Researcher: The target is the archaeal sulfur reduction protein DsrE.

Target sequence: MNLGIILTSGIANSGVNTALKLADAALKKHNVKIFCYEDGVSVTKKGQEPMRNFVNVGNEIEGLINRGLDVMICGSCARARGIKENELINRVRTG

Starting minibinder: DDDVDVLIIISDDGTIVVTKDGKTYFFVREGDVVTLRDEDGNILSRSRADDAPIIDLLIEELLD

In silico complex, binder last:
Amino acid sequence: MNLGIILTSGIANSGVNTALKLADAALKKHNVKIFCYEDGVSVTKKGQEPMRNFVNVGNEIEGLINRGLDVMICGSCARARGIKENELINRVRTG
Amino acid sequence: DDDVDVLIIISDDGTIVVTKDGKTYFFVREGDVVTLRDEDGNILSRSRADDAPIIDLLIEELLD
């Protein structure tokens, strides 16, 4: 089964943690795709620092990609926010 | 589109909308409880409003 998750909110929103935990659990049996739109493109930037009691979003995404997670971002959303391609976590695709 | 069998949208307010087989389901938070509802508003299931129970419900009811 192919699961798609749409993420429109940035790192500070608790929905990001929910999305990543869902992807982690679903990858056991399913193909998982995350499309980052709007502020959600920020979760794919390199250099995120860990915070106590919060999921390190960058670390989680990298680990999930290594387990087969397909991550794609809205290219125009990233450009509008000044995010360059070389600032994205490796293997994140631009659409 | 044909690459996705289940689509999940997670909103800022904690609402989760799921589309599967042309049908829509809603996870609605009411205090400490989240209810899974169909398009008509019928309650299909309940869980505590924490990530782990919600994710378990999503997987068991809608993915598996």

Modeller: All structures and binding outcomes here are computational predictions, not measurements.

Researcher: The first step is D12L, in a binder loop. What happens?

Modeller: It is predicted to be neutral. The aspartate only grazes target S9 and N13, while leucine rests against S9. That closer contact brings no evident gain, and the starting design remains the incumbent.

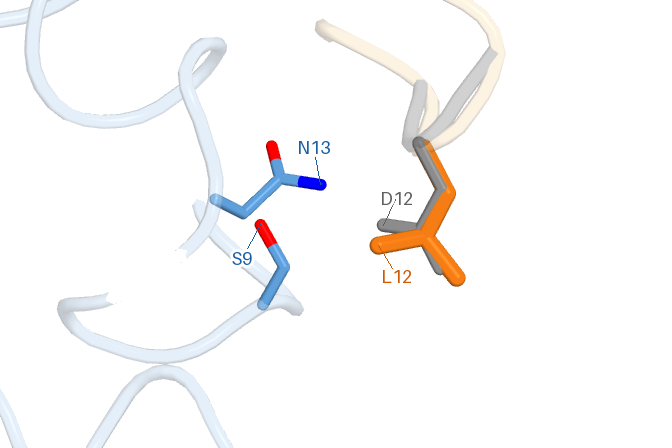
Binder edit D12L near target S9 and N13, with the old side chain in gray, the new one in orange and target residues in blue. Each close-up shows one of several predicted models, with close polar atoms joined by dashes; the text follows the consensus of the predictions, so the two can differ.

Researcher: What about L7Q in the binder's first strand, with K20E in its second?

Modeller: Predicted affinity decreases. Binder L7 lies against target G4 and I6, whereas glutamine keeps only I6. K20E removes a faint contact with target M1. Elsewhere, binder D51 stops packing against target K21, and binder D64 loses its hydrogen bond to target H30. The pair is dropped, with neither edit singled out.

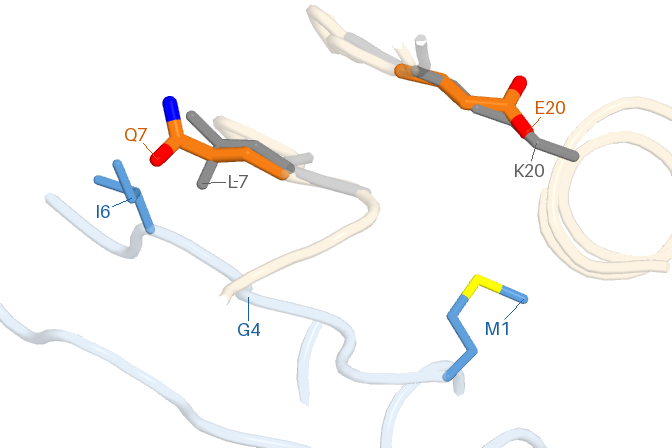
Binder edits L7Q and K20E, with target M1, G4 and I6.

Researcher: And V6F in the first strand, together with I55Y in the helix?

Modeller: The predicted effect is strongly negative. In the incumbent, binder V6 pairs its backbone with target N2 and G4 and touches L3, while binder I55 sits against target K21 and L22. The edited binder has no reliable placement, so its contacts cannot be read. One or both aromatic rings may be too bulky.

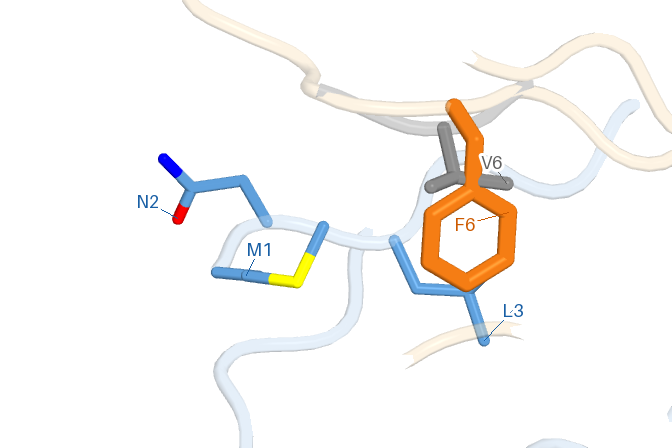
Binder edit V6F, with target M1, N2 and L3.

Researcher: Next is V6L, with D51G in the binder's helix.

Modeller: That is computed to be unfavorable. Leucine preserves the valine's backbone bonds and its contact with target L3. Glycine, however, gives up everything binder D51 supplies: a hydrogen bond to target T18, a salt bridge to K21 and packing against both. Binder I59 and D64 also lose contacts with target A25 and H30, respectively. Losing the aspartate is a plausible cause, though the step does not isolate it.

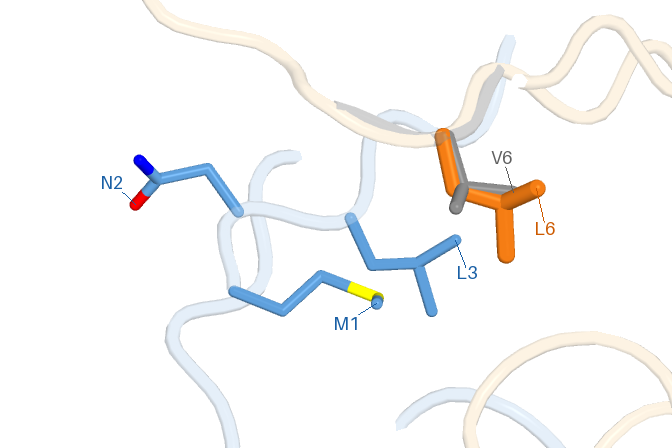
Binder edit V6L beside target M1, N2 and L3.

Researcher: How do S11T in the first strand and L62F in the helix fare?

Modeller: Predicted affinity increases, and both edits enter the incumbent. Binder position 11 has no stable target contact with either side chain, and position 62 only brushes target M1 before and after. The contacts do not explain the gain.

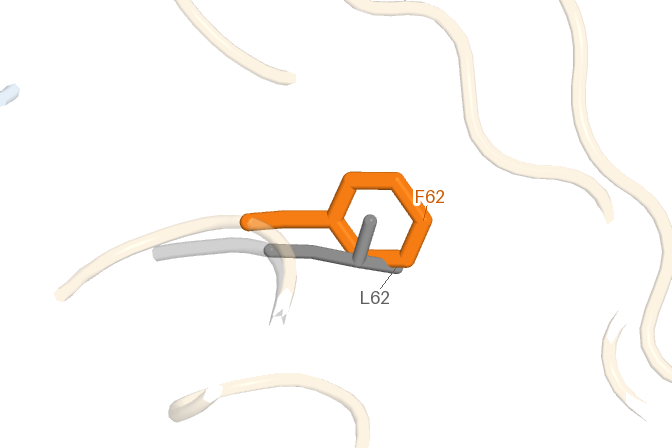
Binder edit L62F, with no target residue near enough to draw.

Researcher: What of D1W at the binder's N-terminus, plus L63W in its helix?

Modeller: The pair is predicted to be strongly deleterious. Binder D1 touches only target F35, while tryptophan also reaches G4, I6, K33 and I34. Binder L63 meets target L3 and H30, and tryptophan adds M1, L22 and A26. Meanwhile, binder V4, D5 and I59 lose packing against target F35, N2 and A25, respectively. The large rings may win their contacts by disturbing the surrounding fit.

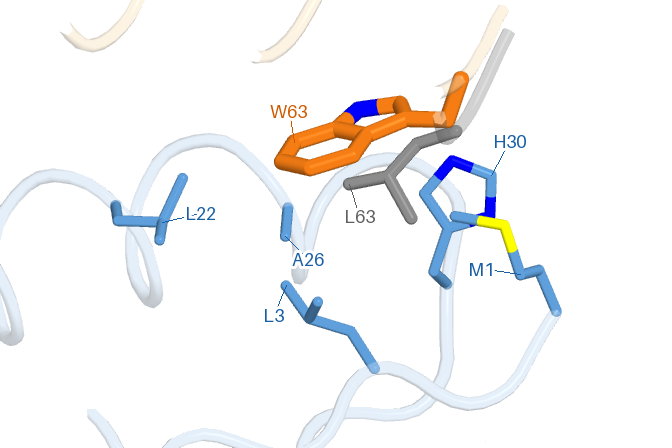
Binder edit L63W among target M1, L3, L22, A26 and H30.

Researcher: Then I10L alone, in the first strand?

Modeller: Predicted affinity is essentially unchanged. Isoleucine lies against G15, T18 and A19 on the target's helix. Leucine keeps only A19 but adds a backbone hydrogen bond with target I6, perhaps an even trade. The incumbent keeps I10.

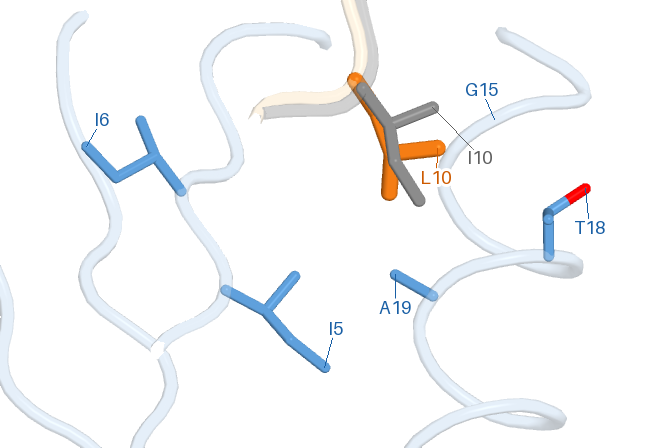
Binder edit I10L, with target I5, I6, G15, T18 and A19.

Researcher: The next step combines F62L with D64G at the binder's C-terminus.

Modeller: The predicted effect is negative. The restored leucine, like phenylalanine, only skims target M1. Glycine still hydrogen-bonds to target H30, using its backbone. Losing the ring, losing the charge or loosening the terminus could each matter, and the contacts do not decide among them.

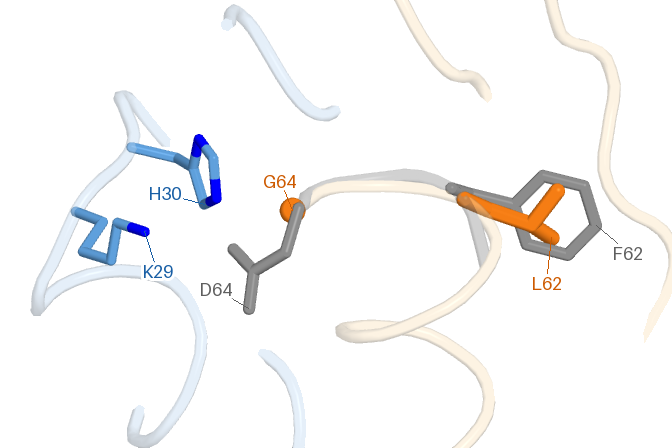
Binder edits D64G and F62L, with target K29 and H30.

Researcher: What about D5L, in the loop before the first strand, with I8F in that strand?

Modeller: Predicted affinity decreases sharply. Leucine at binder position 5 retains backbone pairing with target N2 and contact with M1, but loses the aspartate's packing against N2 and its additional hydrogen bond to that backbone. Phenylalanine keeps the isoleucine's contacts, including target L3 and L22. Yet binder D51 parts from target T18, and binder V4 from target F35. Crowding by the ring may add to the polar loss.

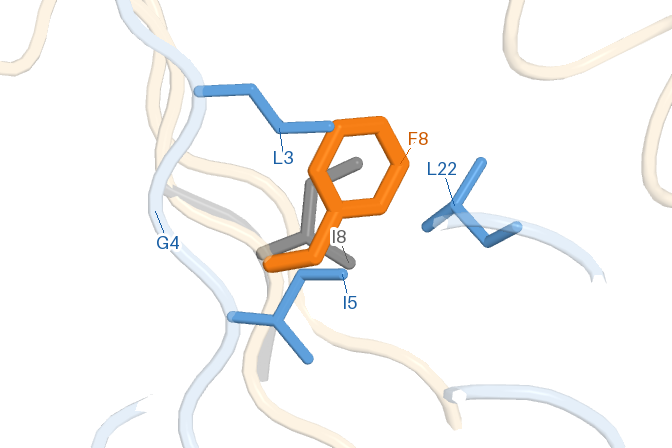
Binder edit I8F, with target L3, G4, I5 and L22.

Researcher: And D5M paired with D51H?

Modeller: This is computed to be highly unfavorable. Methionine loses the same interactions with target N2 as leucine does. Histidine hydrogen-bonds to target T18 and touches S14, but the salt bridge to K21 is gone. Binder V4, D12 and I59 also lose contacts with target F35, S9 and A25, respectively. Both carboxylates may be doing work that their replacements cannot.

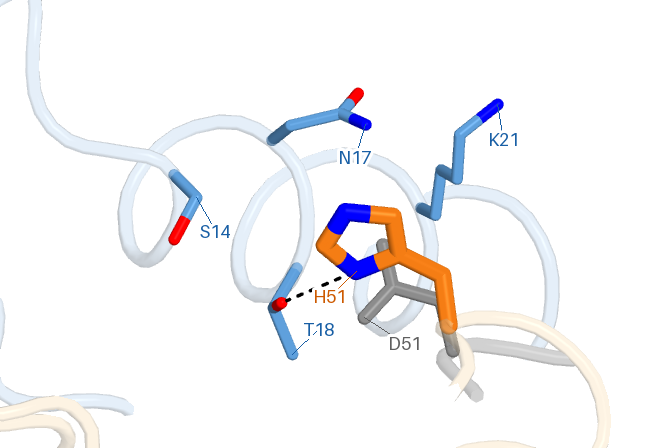
Binder edit D51H, with target S14, N17, T18 and K21.

Researcher: What does D5L do by itself?

Modeller: It is predicted to be deleterious. The extra hydrogen bond and packing with target N2 disappear again. Binder V6 gains contact with target M1, but binder D3 loses a salt bridge to target K33, and binder V4 leaves target F35. A hydrocarbon side chain cannot hydrogen-bond, which probably contributes. The penalty is smaller than with I8F included, suggesting that the ring carries its own cost.

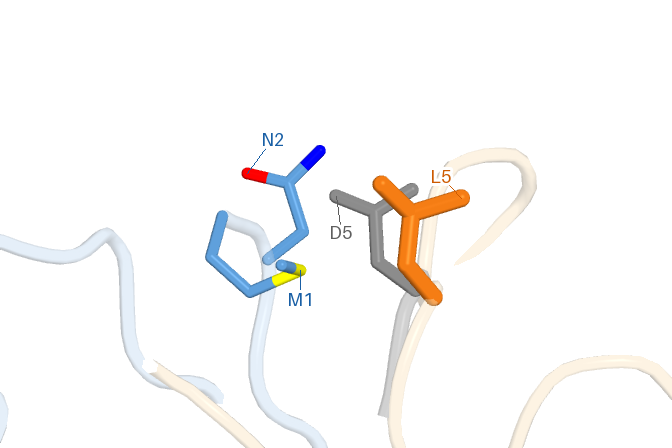
Binder edit D5L beside target M1 and N2.

Researcher: How does L7K fare in the first strand?

Modeller: The predicted effect is neutral, so the incumbent stands. Lysine keeps the leucine's contact with target I6 but not G4, and binder V4 loses target F35. Its long aliphatic stem may substitute adequately. Since glutamine also loses target G4, that loss alone seems unlikely to explain the L7Q and K20E result.

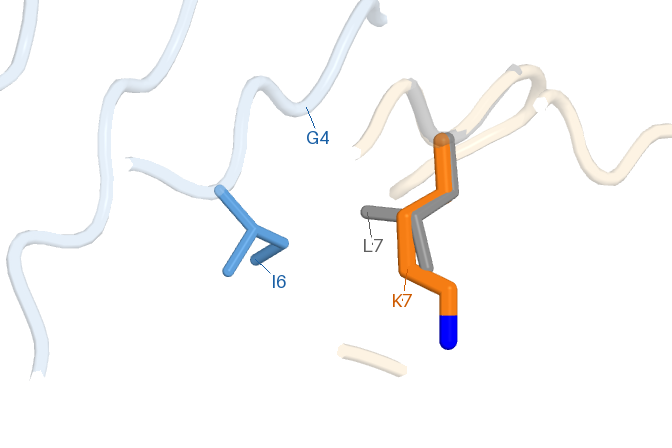
Binder edit L7K, with target G4 and I6.

Researcher: And L7V together with L63H?

Modeller: Predicted affinity decreases greatly. Valine retains only target I6, as the tolerated lysine does. Histidine gives up the packing of binder L63 against target L3 and scarcely reaches H30. Binder V4, D5 and D51 lose interactions too. I suspect the polar ring is a poor partner for the target's leucine, although valine may share responsibility.

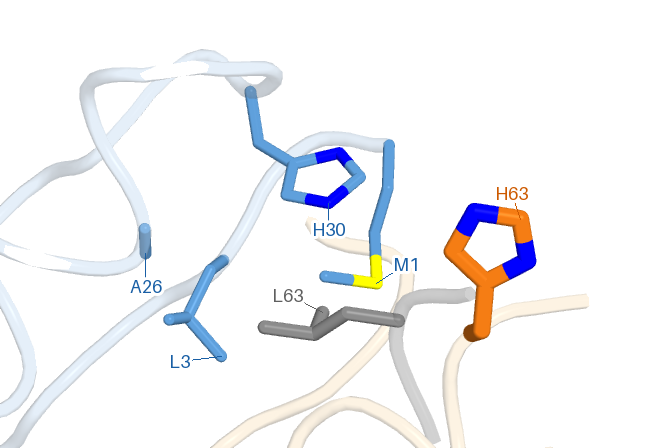
Binder edit L63H, with target M1, L3, A26 and H30.

Researcher: Next comes F62I, in the helix.

Modeller: It is computed to be unfavorable. Only a marginal contact with target M1 disappears, which explains little. Phenylalanine may support the binder's own fold better than the smaller aliphatic residues do. That would fit the earlier steps involving L62F and F62L, but remains an inference.

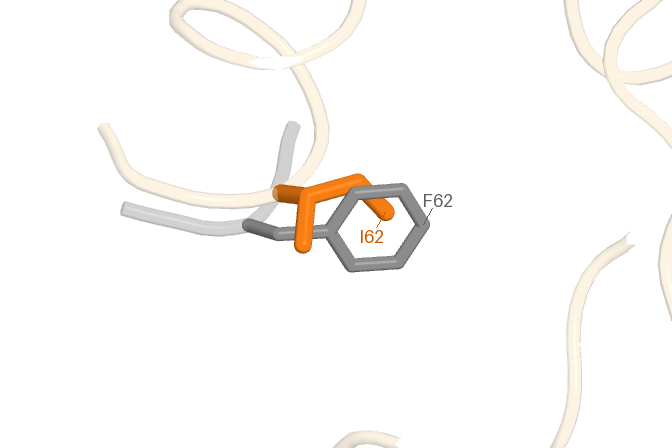
Binder edit F62I, with no target residue close enough to show.

Researcher: What about V4Q, in the binder's opening loop?

Modeller: Predicted affinity stays about level. Valine touches target G4 and F35, whereas glutamine keeps G4 and hydrogen-bonds to its backbone. That bond may offset losing both F35 and the salt bridge from binder D3 to target K33. The edit is not carried forward.

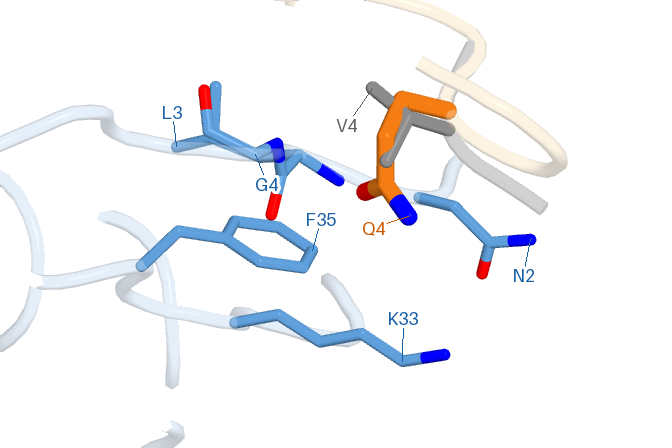
Binder edit V4Q, with target N2, L3, G4, K33 and F35.

Researcher: And I8V, in the first strand?

Modeller: It is predicted to be beneficial and joins the incumbent. Valine preserves the backbone bonds with target G4 and I6 and the packing against L3 and L22, while binder I59 now reaches target L22 as well. A slightly smaller side chain may let the binder's helix settle closer, consistent with the apparent cost of phenylalanine here.

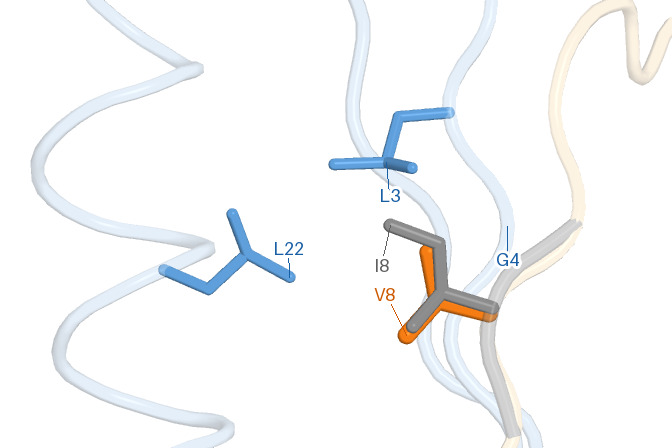
Binder edit I8V, with target L3, G4 and L22.

Researcher: What happens with V4Y and D51S?

Modeller: The predicted effect is negative. Tyrosine adds target N2, L3 and K33 to the valine's contacts. Serine hydrogen-bonds to target K21, but loses the salt bridge and the hold on T18. Binder D5 and I59 lose packing against target N2 and L22, respectively, and the bond to target H30 passes from binder D64 to the backbone of binder L63. Every replacement of binder D51 accompanies a predicted decline, though always alongside another edit.

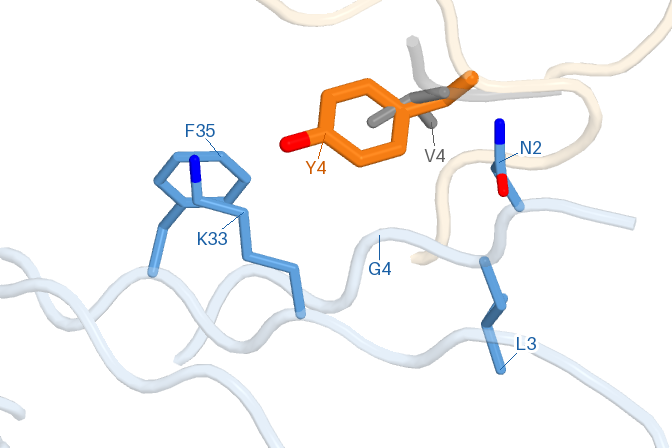
Binder edit V4Y among target N2, L3, G4, K33 and F35.

Researcher: And A52S, in the helix?

Modeller: It is predicted to be neutral. Neither alanine nor serine makes a lasting target contact, so the added hydroxyl apparently offers the interface nothing. The incumbent is unchanged.

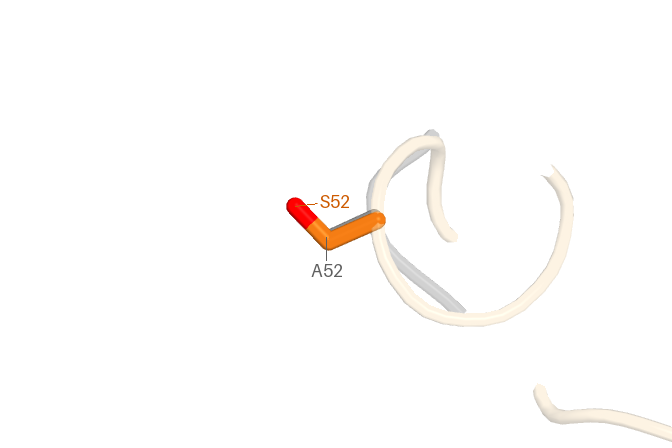
Binder edit A52S, with no target residue within drawing range.

Researcher: Which design is best overall?

Modeller: The one carrying I8V, S11T and L62F. Its predicted binding is far better than that of the starting design, and its interface is modelled with confidence.

Final sequence: DDDVDVLVIITDDGTIVVTKDGKTYFFVREGDVVTLRDEDGNILSRSRADDAPIIDLLIEEFLD

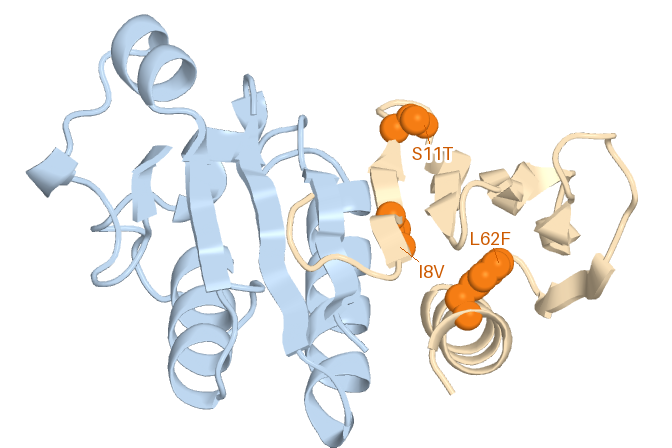
The whole final complex, with the target in pale blue, the binder in pale orange and side chains that differ from the start as orange spheres.

Researcher: What does this target want from a binder?

Modeller: The predictions favor backbone pairing from binder positions 5, 6 and 8 to target N2, G4 and I6, supported by modestly sized aliphatic side chains. Binder V6, V8 and L63 cover target L3, while binder V8, I55, L58 and I59 gather around target L22. Valine is the preferred residue of those tried at position 8.

Around that core, they favor aspartate at binder position 5, bonding to the backbone of target N2, and probably at 51, engaging target T18 and K21. Phenylalanine is favored at binder position 62 despite minimal contact. Binder positions 4, 7, 10, 12 and 52 each tolerate the lone substitution tried.

The predictions argue against removing those aspartates and, with the caution due to paired edits, against aromatic rings at binder positions 6, 8, 55 and 63. A larger side chain can touch more of the target while predicted affinity falls.